# Fitting a minibinder to an SS18 N-terminal domain

The target was an SS18 N-terminal domain-containing protein from Percomorphaceae: MSVAFPSARPRTKGEVTPQSIQKMLDENHHLIQCIMDYQSKGKTAECTQYQQILHRNLVYLATIADSNQNMQSPPSHPSPTHTS

The starting design was a minibinder of 93 residues: MKEFEKKTSEEKKKEKKEIKKYFARFKRIFRRAKRIAKKSDGGSPNTKIIDTFIDHVEFIEKLLENSTDPEFVILILITLEKAFIKFVKKLKA

Modelled complex:
Amino acid sequence: MSVAFPSARPRTKGEVTPQSIQKMLDENHHLIQCIMDYQSKGKTAECTQYQQILHRNLVYLATIADSNQNMQSPPSHPSPTHTS
Amino acid sequence: MKEFEKKTSEEKKKEKKEIKKYFARFKRIFRRAKRIAKKSDGGSPNTKIIDTFIDHVEFIEKLLENSTDPEFVILILITLEKAFIKFVKKLKA
């Protein structure tokens, strides 16, 4: 049974904890506000760039949520060791 | 005149209804998950994570309203749903 990330360079923050997930979601929240601001100013190129980043972040969140990590417990030693 | 309006109005109504159905479904799931997390847990960060997911849905809804590329905004929403569903499954386990 093999678990592999996409070939892209994922943003690995070291540990998968409720706090690291919250930080990633907070970053997405800021991206959304920037996207809305650029959209209102008609800055289409920057709006598109940030939407692509937001989408990548959400794919990463879905990928790490798919690993066997328990989110209800206090943080413990999550050590996702993957080789591809 | 009415025939032209009926055709255009019907297509717009179908698209808006399908999108609204997606948002309503996800908001319902998110709010239920928030209630469960709030009740089952004393000071857990899971409640805050669910709140942030709800905020994402509300912002994306606003983005779609004025977007020049609504298909990509819908893709973002679908991806957010997948991430949230996987998160909620881990809450139950």

The site spanned two helical stretches of the target. Binder helix 2 lay along target P18 to Q39, while binder helix 3 followed target Q51 to Q69. Both stretches mixed hydrophobic side chains with polar ones. All structures and shifts in binding described here came from prediction, not measurement.

## The ends of the binder helices

The first variant was I49->L + T52->F + K90->E + A93->E. Binder I49 had nestled among target P18, I21, Q22 and L25, and T52 had hydrogen-bonded to target Q22. Binder K90 had reached target A65, Q69 and M71, while A93 had no lasting partner.

It was expected to be a weaker binder, so the start remained the running best. No reliable pose emerged, leaving the cause open, although phenylalanine could not have supplied threonine's hydrogen-bonding hydroxyl.

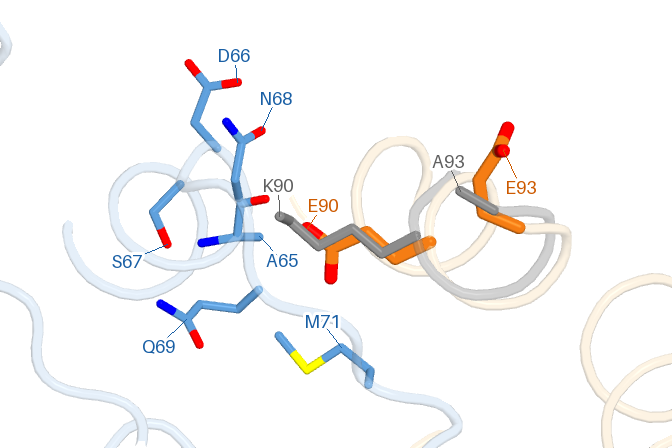
K90->E + A93->E are overlaid on the earlier pose near target A65, Q69 and M71, with old side chains gray, new ones orange and target residues blue. Here and below, any dashes link polar atoms that lie close in one sampled model; the text counts only contacts that most of the models share.

Next came N46->F + K48->R + F53->D. Binder N46 had grazed target P18 and Q72, K48 had leaned on target Q22, and F53 had covered target L25.

The prediction was for a weaker binder, and the changes were dropped. Its placement was uncertain, but putting a carboxylate against leucine was a plausible cost.

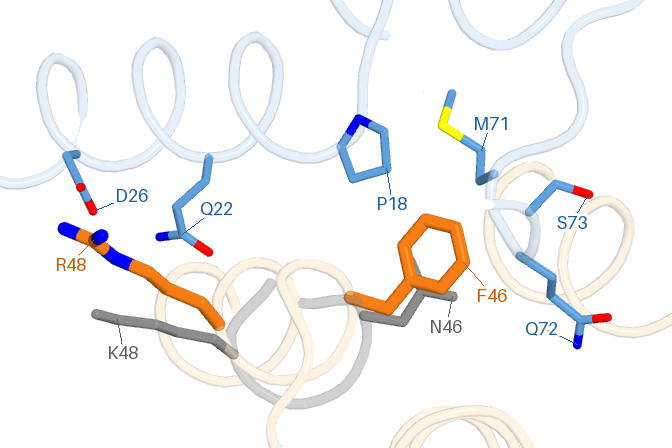
K48->R + N46->F are overlaid on the earlier pose near target P18, Q22 and Q72.

F72->R + F87->V replaced two rings on helix 3. Binder F72 had rested against target Q51, Q52 and H55, and F87 against target M71.

This variant was expected to be a far stronger binder and became the running best. Binder R72 met target T48, Q51 and Q52, V87 settled against target I21 and L61, and the unchanged L91 reached target P18. Arginine probably suited its polar surroundings, and the smaller valine may have let the helix sit closer, though neither change was tested alone.

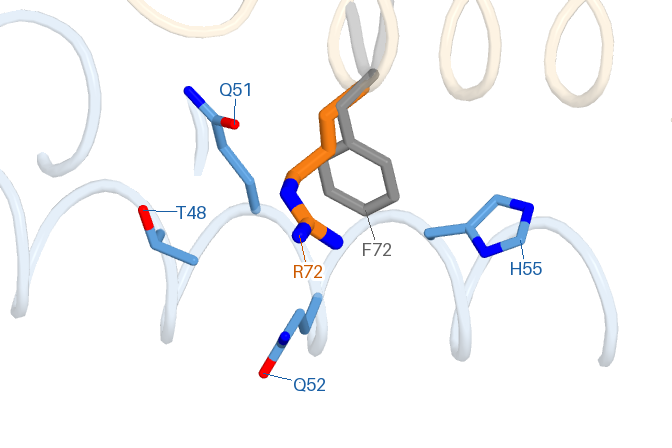
F72->R is shown with target T48, Q51, Q52 and H55.

## Around target P18 and Q22

In T52->V + N66->M + L75->S, the original threonine had bonded to target Q22 and touched target L25. Binder N66 had brushed target Q39, and L75 had lain against target H55.

A much weaker binder was predicted, and the running best stood. There was no dependable pose, but losing the threonine hydroxyl or the leucine's bulk could have mattered.

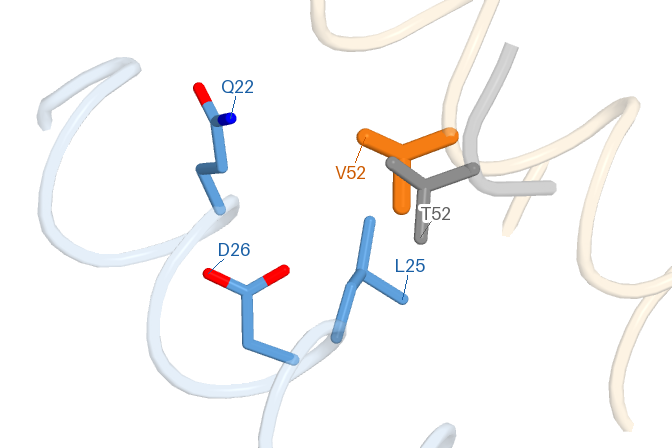
T52->V is shown with target Q22, L25 and D26.

K48->Q + L91->A altered a lysine that only skimmed target Q22 and the leucine resting on target P18.

This too was expected to be a far weaker binder and was set aside. Binder Q48 still skimmed target Q22, whereas A91 had no steady partner. Lost hydrophobic contact with the proline ring was therefore the likelier explanation.

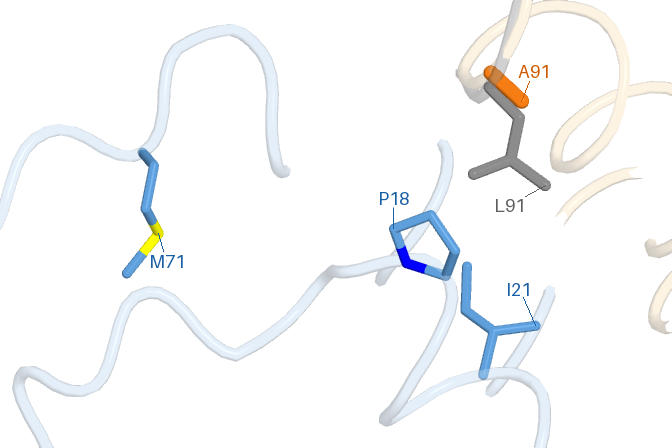
L91->A is shown with target P18, I21 and M71.

I49->L + L91->K changed two residues that shared target P18, with binder I49 also touching target I21, Q22 and L25.

The variant was discarded as a much weaker predicted binder, and it could not be placed with confidence. A charge at binder position 91 may have suited this patch poorly, though I49->L had also appeared in an earlier weaker variant.

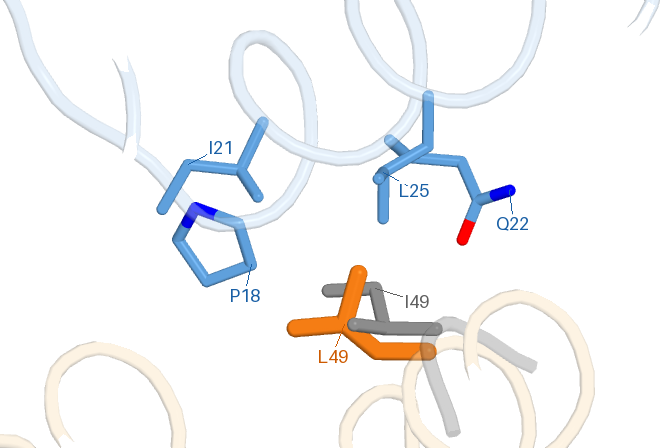
I49->L is shown with target P18, I21, Q22 and L25.

## Along target L58 to Q69, and across to I32

P45->E + L63->I + K86->R involved both helices. Binder P45 had lightly touched target P18 and Q22, and L63 had met target I35 while its backbone bonded to target Q39. Binder K86 had contacted target A65 and formed a salt bridge with target D66.

Expected to be a stronger binder, it became the running best. Binder E45 lay against target P18 and hydrogen-bonded to target Q19, while I63 added target M36. Binder R86 kept the salt bridge and bonded to the backbone of target A62, as arginine's broad guanidinium group allows. Any of these additions could have contributed.

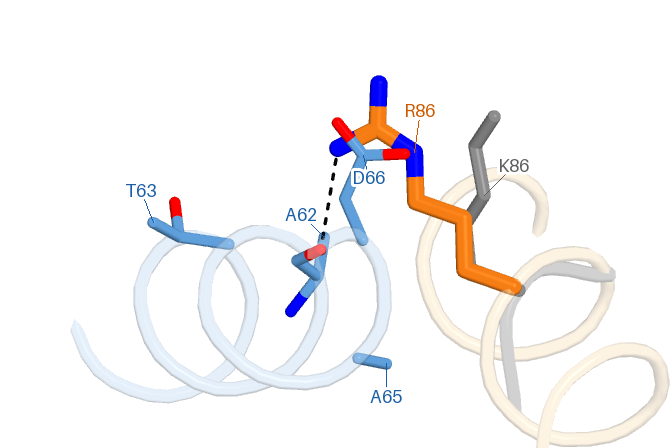
K86->R is shown with target A62, A65 and D66.

Then came H56->M + I63->V + R86->K + K90->L. Binder H56 had bonded to the backbone of target L25 and touched target N28, H29 and I32. Binder I63 and R86 had held the contacts just described, and K90 had met target V16 and A65.

Predicted binding was about the same, so the running best stayed. Binder M56 and K86 lost the bonds to the target backbone, V63 kept its neighbors, and L90 added target N68 and Q69. Gains and losses may have cancelled.

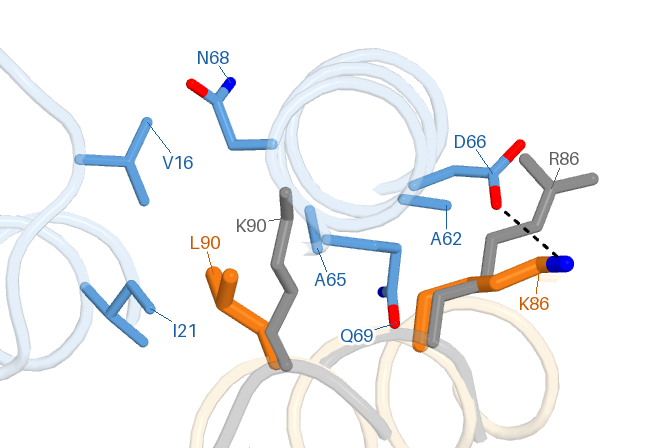
K90->L + R86->K are shown with target V16, A62, A65, D66, N68 and Q69.

Before K48->R + L80->F + A93->N, binder K48 had grazed target Q22, L80 had pressed on target L58, and A93 had no regular contact.

The variant was expected to be neither a stronger nor a weaker binder and was not kept. Its contacts were unchanged, suggesting room for either hydrophobic side chain beside target L58.

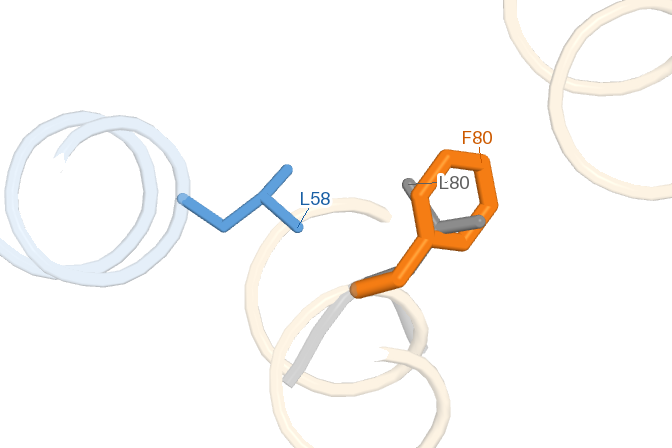
L80->F is shown with target L58.

H56->D + I60->L + K90->L + A93->N revisited the histidine near target L25, H29 and I32 and the lysine near target V16 and A65. Neither binder I60 nor A93 had touched the target consistently.

A stronger binder was predicted, and all four changes entered the running best. Binder D56 hydrogen-bonded to target H29, L60 reached target I32, and L90 lay against target A65, N68 and Q69. The changes at 90 and 93 had each appeared in variants with little net effect. That pointed toward the aspartate's bond or the added hydrophobic contact at 60, without isolating either.

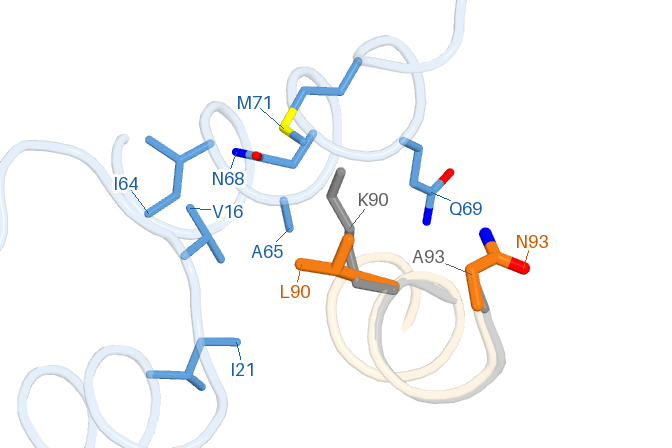
K90->L + A93->N are shown with target V16, A65, N68 and Q69.

I49->M + L60->R + K89->D + L90->R followed. Binder I49 had occupied the patch around target I21, L60 had touched target I32, and K89 and L90 had shared target Q69.

It was expected to be a far weaker binder and was dropped. No trustworthy pose was available, but replacing two interface leucines with charged arginines was a likely burden.

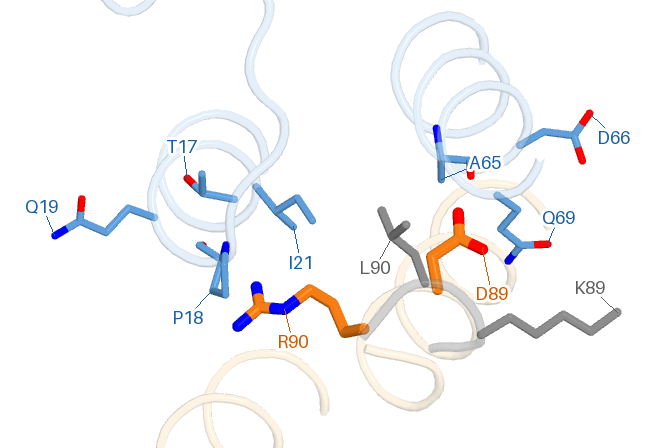
L90->R + K89->D are overlaid on the earlier pose near target I21, A65, D66 and Q69.

## The surfaces around target H29 and H55

N46->Y + F59->L replaced an asparagine with no stable contact and a ring spanning target H29, I32 and M36.

An about equally strong binder was predicted, leaving the running best in place. Binder Y46 found no partner, and L59 kept target I32 and M36 but lost target H29. Leucine apparently covered enough of the hydrophobic surface.

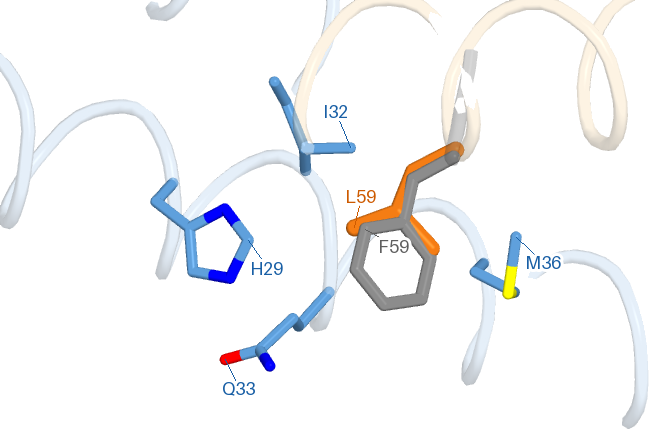
F59->L is shown with target H29, I32 and M36.

D56->Q + T79->Y changed two hydrogen-bonding residues. Binder D56 had bonded to target H29, and T79 to target H55 while also touching target L58 and V59.

The result was expected to be a much weaker binder and was not carried forward. Both histidine bonds disappeared, although binder Q56 bonded to the backbone of target L25. Binder K82 also lost its contact with target A62, and R86 its bond there, suggesting that the bulky tyrosine displaced helix 3.

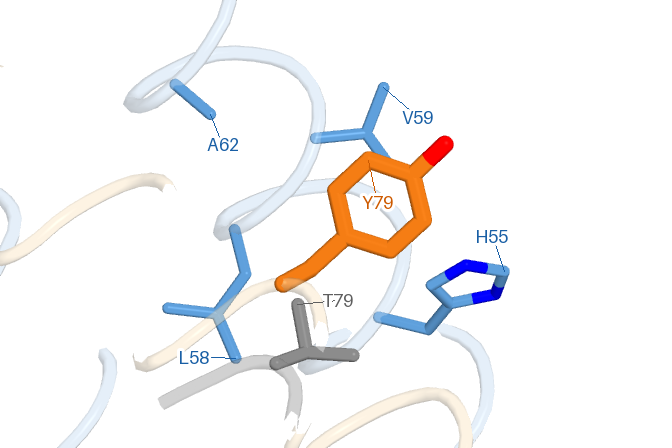
T79->Y is shown with target H55, L58, V59 and A62.

In S67->T + I76->R + L80->R, the loop serine had brushed target Q39. Binder I76 had rested on target Q51 and L54, and L80 on target L58.

Predicted binding was far weaker, and the running best held. The pose was unresolved, but arginines facing leucines would probably have shed water without finding a compensating charge.

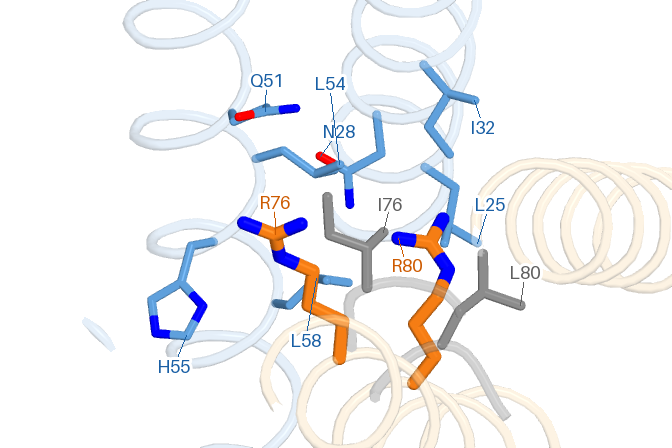
I76->R + L80->R are shown with target I32, Q51, L54 and L58.

F59->Y + T79->F altered the ring on target H29, I32 and M36 and the threonine bonded to target H55.

This variant was expected to be a far weaker binder and was rejected. Binder Y59 kept its neighbors and added target Q33. Binder F79 lacked the bond to target H55, L75 lost its contact there, and the same links to target A62 vanished as with tyrosine. The repetition implicated a large ring at position 79, though both variants carried another change.

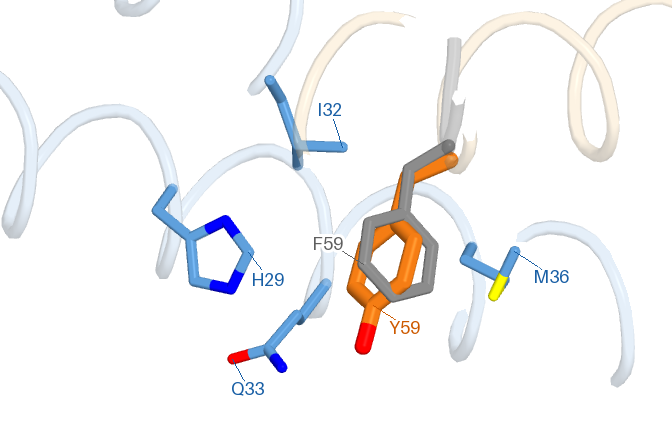
F59->Y is shown with target H29, I32, Q33 and M36.

F53->V + R72->K + L75->A changed residues that had touched target L25, Q51 and H55, respectively.

A much weaker binder was expected, so the changes were left behind. Without a credible pose the reason stayed uncertain, but shrinking two hydrophobic side chains may have left gaps.

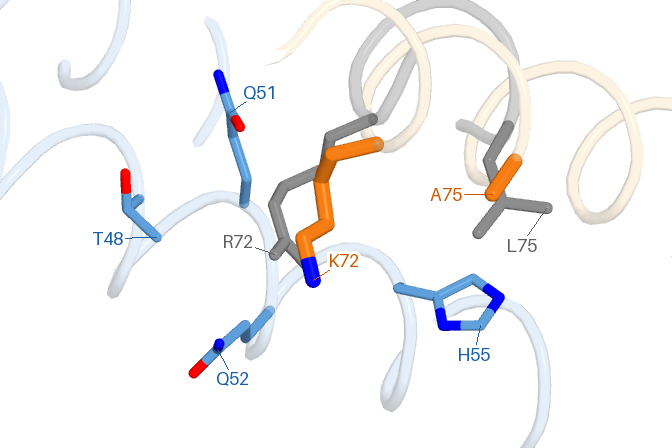
R72->K + L75->A are shown with target T48, Q51, Q52 and H55.

## The whole interface

The overall best carried P45->E + H56->D + I60->L + L63->I + F72->R + K86->R + F87->V + K90->L + A93->N. Its interface was confidently modelled, and it was expected to be a far stronger binder than the start.

Its sequence was: MKEFEKKTSEEKKKEKKEIKKYFARFKRIFRRAKRIAKKSDGGSENTKIIDTFIDDVEFLEKILENSTDPERVILILITLEKAFIRVVKLLKN

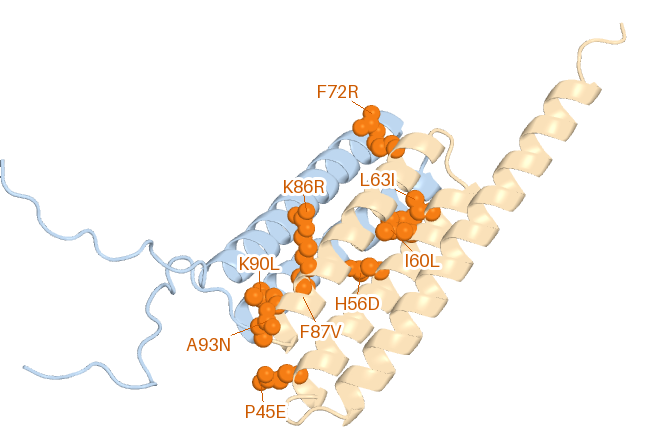
The final complex is shown with the target pale blue, the binder pale orange and side chains that differ from the start as orange spheres.

The predictions favored a continuous hydrophobic face. On helix 2, binder I49 and F53 covered target L25, while F59, L60 and I63 covered target I32, I35 and M36. On helix 3, binder L75, I76 and L80 met target L54, H55 and L58, a compact V87 fitted against target I21 and L61, and L91 reached target P18. Leucine at binder position 59 and phenylalanine at 80 appeared tolerable.

Around that face, they favored matched polar partners: binder T52 for target Q22, D56 for target H29, a small T79 for target H55, R72 beside target Q51, and R86 beside target A62 and D66. They disfavored variants that put charges at binder positions 53, 60, 76, 80 or 91, shortened 53, 75 or 91, or placed an aromatic ring at 79. Because the changes always came in groups, each of these preferences remained an inference.